An arginine stood at the edge of a hydrophobic patch on the target, a FAS1 domain-containing protein from Paenibacillus, sharing a helix with a leucine, a tyrosine and two isoleucines. Against this surface lay a helical minibinder of 67 residues. All structures and binding effects described here were computed, and none was tested by experiment.

Target sequence: MTLKKTTAGVILLSMMLTAAACSSEPKQAATSPAPTTAATAAPQATPTAESQDALNLKGYIAARISQEKIDFLFAEAKSKDGKLILNPVAADSKEKAVKFLSSYFDAALADKVATHYLTDQKADGAIITNTAPFFPGNLLNTQKQDITFDAANTKDQVAFTTKDGVTYTAKKVNDKFVLADAVKK

Starting binder: SMTFEEQIIESLKRNKMKDLPEEIKEELAEKALELVKEFNKEKGEYNIYESLDAEDAGELAWILLNQ

In silico complex, binder last:
Amino acid sequence: MTLKKTTAGVILLSMMLTAAACSSEPKQAATSPAPTTAATAAPQATPTAESQDALNLKGYIAARISQEKIDFLFAEAKSKDGKLILNPVAADSKEKAVKFLSSYFDAALADKVATHYLTDQKADGAIITNTAPFFPGNLLNTQKQDITFDAANTKDQVAFTTKDGVTYTAKKVNDKFVLADAVKK
Amino acid sequence: SMTFEEQIIESLKRNKMKDLPEEIKEELAEKALELVKEFNKEKGEYNIYESLDAEDAGELAWILLNQ
């Protein structure tokens, strides 16, 4: 019995494939079995490109989720004597922790995060985690109206600055935003 | 076979509300889901069912609930 069966929420990616199949089935674009008049169908087939406002929101969401995964992985599971340990639901080694984090951070940042949070000490055979924060600020306590998106944002990179002066940068990797940087001046 | 909406609710309950009584979890998660559905409808240009998985959509719902 492994807790990985509950994290098989990754099976939900098949739901995205189903949704993509629905969106890829715009039969109205080319099918018109009765009428052959192309003039009536032409303008309805073009989907609207994703706006920069939507992309900015996705980058902000991705940055928030990355911080939740920090808490989940390093600040949730405890040993019998109450020491924080690497959450065995997701990882039992540094190598697996980095792999888990790579879904939410770019590869270089995932390695730095794991290096910061994983100590060389163990409790109950599990790695004890560092309680000192790696990231400046507290993104999960921010509200969307209190952040400022960078005017230079693109479809592949979203930067925003919180009220306390931290600039987060999310970048698109494999069609999904991950956190790539967080800097306080 | 859970619907996408049910997956959003379960994500909210697991990730945002694990310390709450179960009846409060259900009520708040349903309210948060309603907010993201209204957001998706009113924006018109942003369809949560095409571009977000259930965890991401749950995060958006939580953002909207806490505004």

The binder's third helix made most of the starting interface. Its Glu59 formed a salt bridge with that arginine, target Arg64, while its Asp56, Leu60 and Ile63 rested on the patch. Further out, binder Glu55 paired with target Lys69, and binder Lys18 with target Glu76. Each mutant was made from the working design, meaning the best binder up to that point, and compared with it.

## Ser51 to Leu

The edit Ser51 to Leu, in the binder loop before the third helix, ranked far worse. The serine had grazed target Glu50 and Lys58, whereas the mutant could not be placed reliably on the target. A bulky hydrocarbon probably suited these charged neighbors less well than a small hydroxyl.

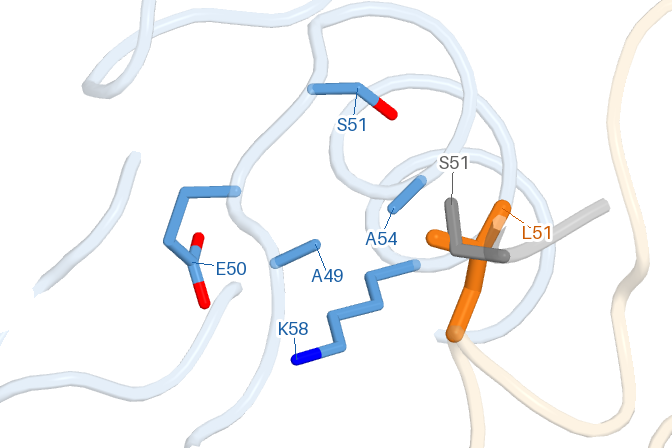
Binder Ser51 to Leu, with the old side chain in gray, the new one in orange, and target Ala49, Glu50, Ser51, Ala54 and Lys58 in blue. The close-ups each come from a single predicted structure, whose polar contacts are dashed; only those that persist from model to model count as bonds in the text.

## Gln67 to Arg

Predicted affinity decreased sharply with Gln67 to Arg, at the binder's C-terminus. Glutamine had lightly touched target Lys144 and Gln145, and with arginine no dependable binding arrangement emerged. Repulsion from Lys144 was a plausible cause, though so faint a contact offered limited evidence.

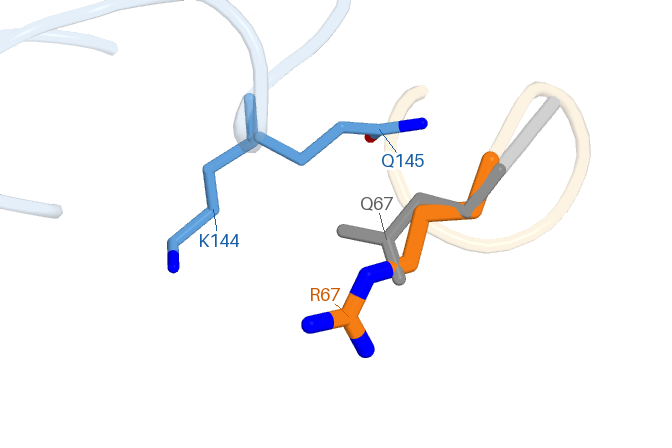
Binder Gln67 to Arg, overlaid on the earlier pose beside target Lys144 and Gln145.

## Asp56 to Ser

Computed binding went up with Asp56 to Ser, in the third helix, and this mutant became the working design. Aspartate had pressed against target Ile61, while serine only brushed Ile61 and Ile65. The binder shifted, and its Glu45 no longer sat near the like-charged target Asp53. A smaller side chain may have let the helix settle, while also avoiding the cost of holding a carboxylate against a nonpolar surface.

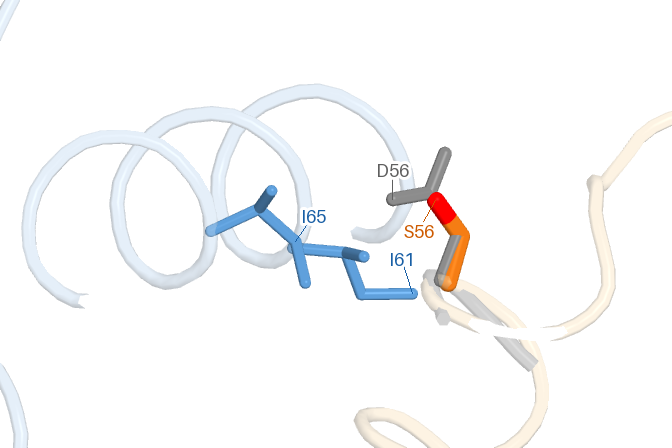
Binder Asp56 to Ser near target Ile61 and Ile65, with the old binder overlaid on the new pose.

## Glu59 to Gln

Changing Glu59 to Gln, one helical turn along, was predicted to be very harmful. Glutamate had lain against target Ile61, Arg64 and Ile65, and the mutant's position was left uncertain. Glutamine has nearly the same shape but no charge, which suggested that the salt bridge to Arg64 outweighed any repulsion from nearby target Glu68.

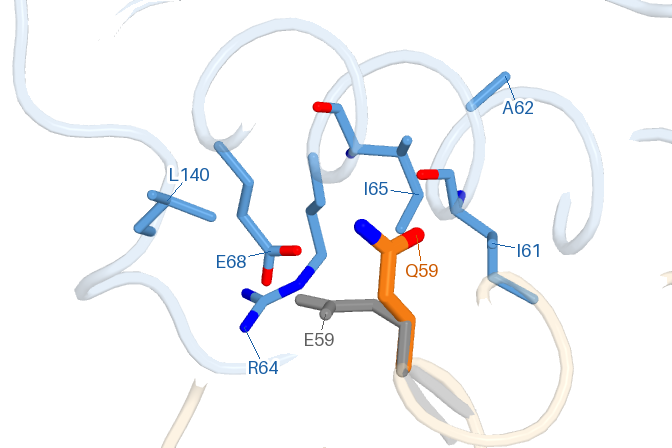
Binder Glu59 to Gln, overlaid on the earlier pose among target Ile61, Ala62, Arg64, Ile65, Glu68 and Leu140.

## Leu65 to Phe

The mutant carrying Leu65 to Phe, late in the third helix, ranked better and became the working design. Neither side chain kept a steady contact with the target, so the interface did not explain the gain. The binder did move, perhaps because the ring altered its internal packing.

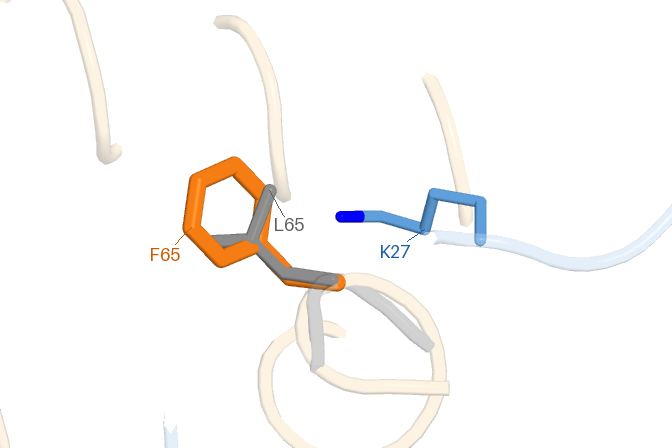
Binder Leu65 to Phe with target Lys27, the old binder overlaid on the new pose.

## Ile63 to Ala

Trimming Ile63 to Ala in the same helix was predicted to diminish binding greatly. Isoleucine had nestled against target Tyr60, Arg64 and Lys144, but alanine gave no convincing complex. An aromatic ring and the hydrocarbon stems of arginine and lysine all offer nonpolar surface, which a lone methyl group was probably too short to cover.

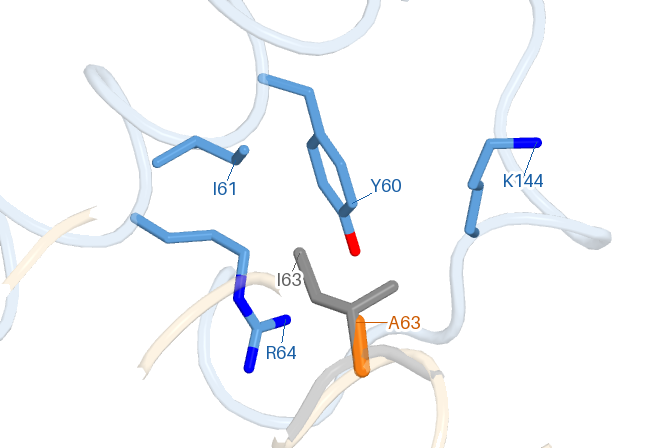
Binder Ile63 to Ala, overlaid on the earlier pose beside target Tyr60, Ile61, Arg64 and Lys144.

## Lys43 to His

Predicted affinity increased with Lys43 to His, in the loop after the second helix, and the edit was carried forward. Neither residue consistently touched the target. The binder shifted, however, and its Tyr46 gained a contact with target Asp53, so the benefit may have come indirectly from repositioning the loop.

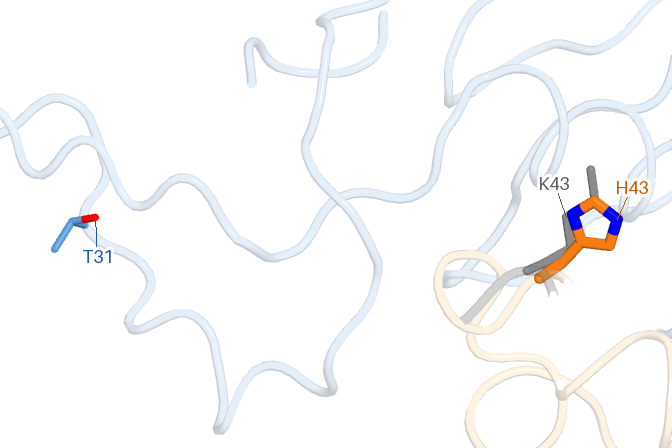
Binder Lys43 to His, shown with target Thr31.

## Glu59 to Ser

With Glu59 to Ser in the third helix, computed binding went down steeply. The binder adopted a different pose, in which serine rested on target Ile65 alone, without glutamate's contacts to Ile61 and Arg64. As with glutamine, losing the salt bridge was a likely cause, here compounded by shorter reach.

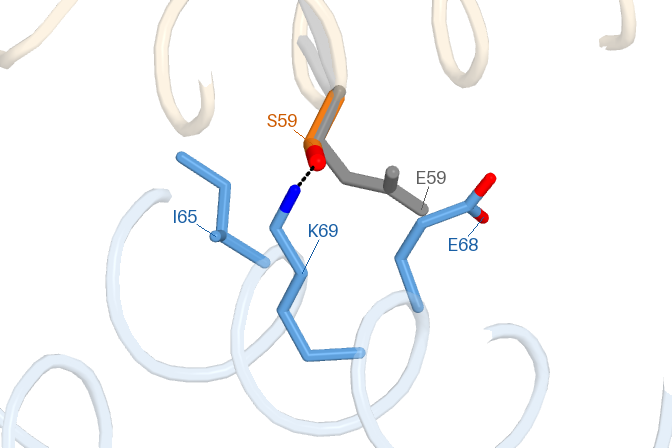
Binder Glu59 to Ser near target Ile65, Glu68 and Lys69, with the old binder overlaid on the new pose.

## Lys18 to Ser

The edit Lys18 to Ser, in the loop after the first helix, ranked far worse. Lysine had formed a salt bridge with target Glu76, while serine found no lasting partner and the binder shifted. This outlying charge pair apparently helped hold the binder in place.

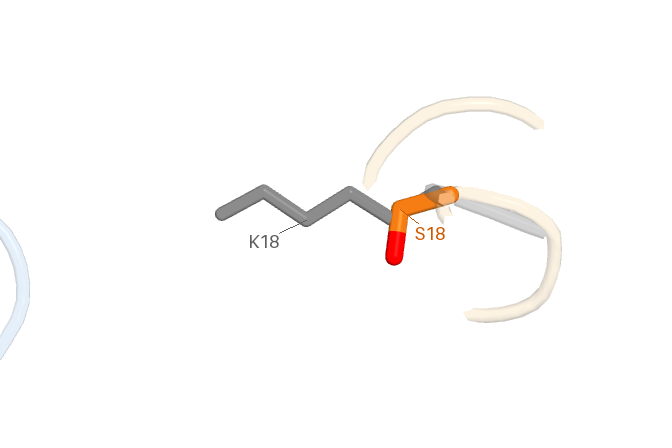
Binder Lys18 to Ser, with the old binder overlaid on the new pose and no target residue close enough to draw.

## Glu59 to Ile

A large decrease in predicted affinity followed Glu59 to Ile. A hydrophobic side chain might have suited glutamate's neighbors on the target, Ile61 and Ile65, yet the mutant had no well-defined placement. Glutamine, serine and isoleucine differed in size and polarity but all lacked a negative charge, pointing to the pairing with target Arg64 as the important feature.

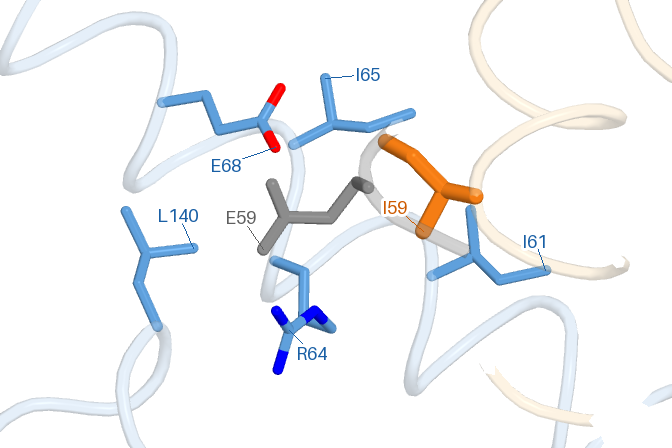
Binder Glu59 to Ile among target Ile61, Arg64, Ile65, Glu68 and Leu140.

## Phe39 to Tyr

Changing Phe39 to Tyr, in the second helix, was predicted to be harmful. Both rings lay against target Leu57, but the binder shifted and its Tyr46 lost contact with target Asp53, Ala54 and Leu57. The added hydroxyl seemed to exact its cost through the neighboring loop, even though the direct contact survived.

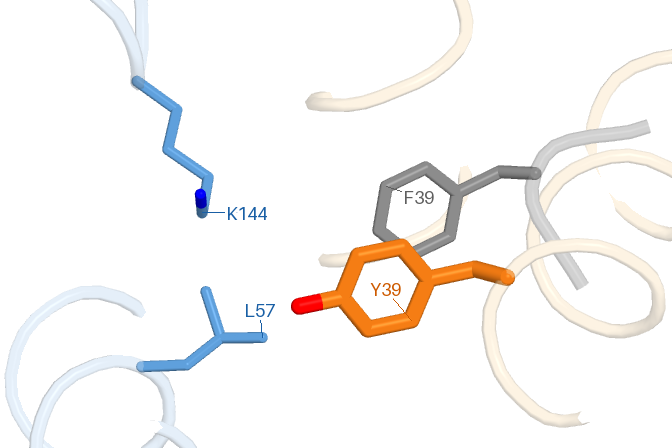
Binder Phe39 to Tyr beside target Leu57 and Lys144.

## Leu52 to Ile

Computed binding went far down with Leu52 to Ile, in the loop before the third helix. Both isomers leaned on target Lys58, so the contacts did not account for the loss. Isoleucine branches closer to the backbone, which may have strained the loop and caused the accompanying shift in pose.

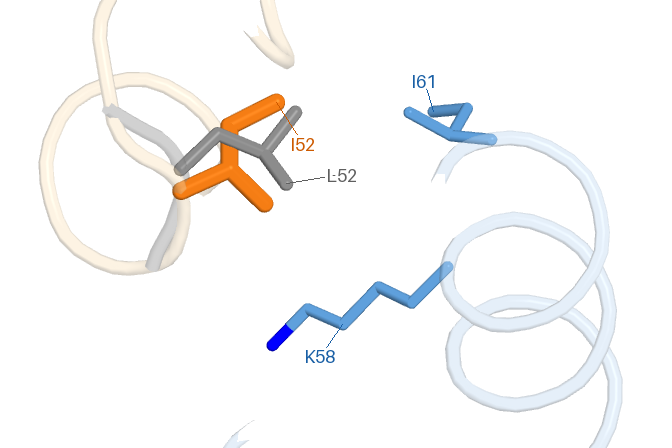
Binder Leu52 to Ile beside target Lys58 and Ile61.

## Glu45 to Lys

The charge reversal Glu45 to Lys, earlier in that loop, ranked worse. Glutamate had hydrogen-bonded to target Ser51 at the start but had no stable target partner in the working design, and lysine gained none. The binder moved, though no direct contact explained the decline.

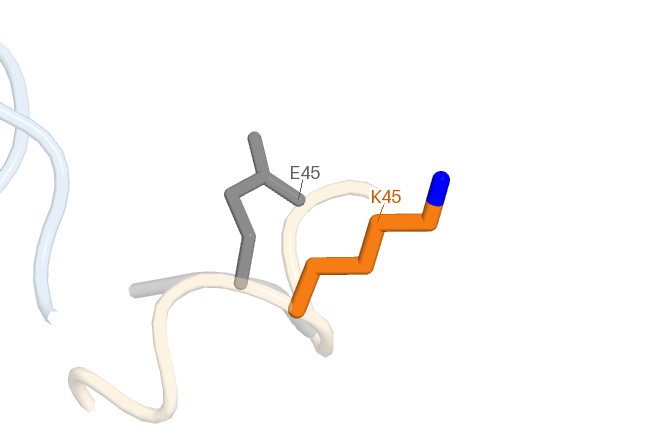
Binder Glu45 to Lys, with the old binder overlaid on the new pose and no target residue near enough to show.

## Ser56 to Trp

Enlarging Ser56 to Trp in the third helix was predicted to diminish binding severely. Where serine had skimmed target Ile61 and Ile65, tryptophan pressed on Leu57, Lys58 and Ile61. The binder shifted, and its Tyr46 came away from target Asp53. Together with the earlier aspartate, this suggested that extra contact here hindered the seating of the rest of the interface.

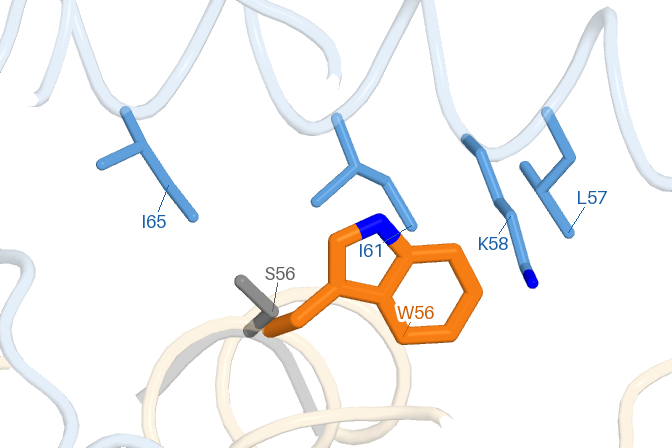
Binder Ser56 to Trp near target Leu57, Lys58, Ile61 and Ile65, with the old binder overlaid on the new pose.

## Leu60 to Gln

The mutant with Leu60 to Gln, midway along the third helix, ranked far worse. Leucine had covered target Leu57 and Ile61, and glutamine left no trustworthy model of the complex. Burying a polar amide against side chains that cannot hydrogen-bond to it was probably too costly.

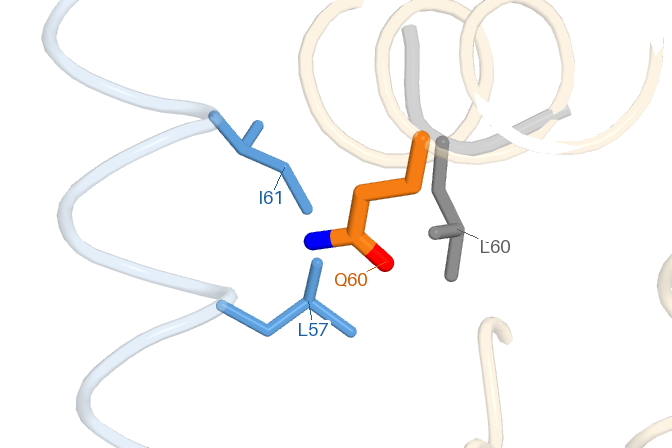
Binder Leu60 to Gln, overlaid on the earlier pose beside target Leu57 and Ile61.

## The resulting design

The best design overall combined Asp56 to Ser, Leu65 to Phe and Lys43 to His. It ranked far better than the starting binder, and its interface was predicted with confidence.

Final binder: SMTFEEQIIESLKRNKMKDLPEEIKEELAEKALELVKEFNKEHGEYNIYESLDAESAGELAWILFNQ

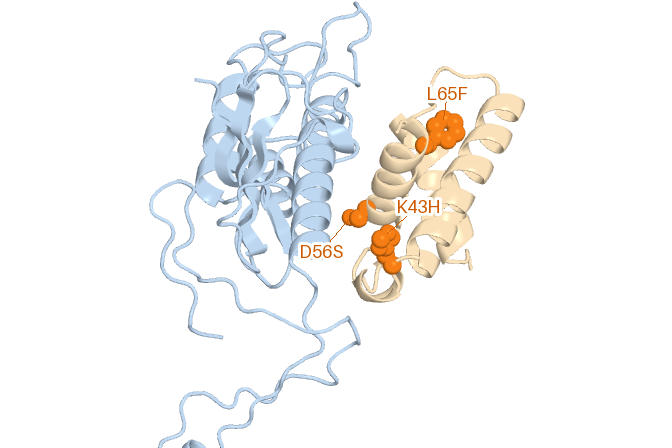
The whole final complex, with the target in pale blue, the binder in pale orange, and the edited side chains His43, Ser56 and Phe65 as orange spheres.

The predictions favored a hydrophobic center on the binder: Leu60 against target Leu57 and Ile61, and Ile63 against target Tyr60, Arg64 and Lys144. Binder Phe39 and Tyr46 extended this cover with aromatic rings around target Leu57. They also favored complementary charges, with a glutamate at binder position 59 for target Arg64 and a lysine at position 18 for target Glu76. The salt bridge from binder Glu55 to target Lys69 persisted, although no mutant tested it.

Elsewhere on the binder, the models preferred a small residue at position 56, and Ser51 and Leu52 beside target Lys58, to which that serine hydrogen-bonded in the final complex. His43 and Phe65 were predicted to help without steady target contact. The changes they disfavored were removing the charge at 18 or 59, adding bulk at 51 or 56, adding polarity at 39 or 60, shortening 63, moving the branch at 52, and introducing a positive residue at 45 or 67.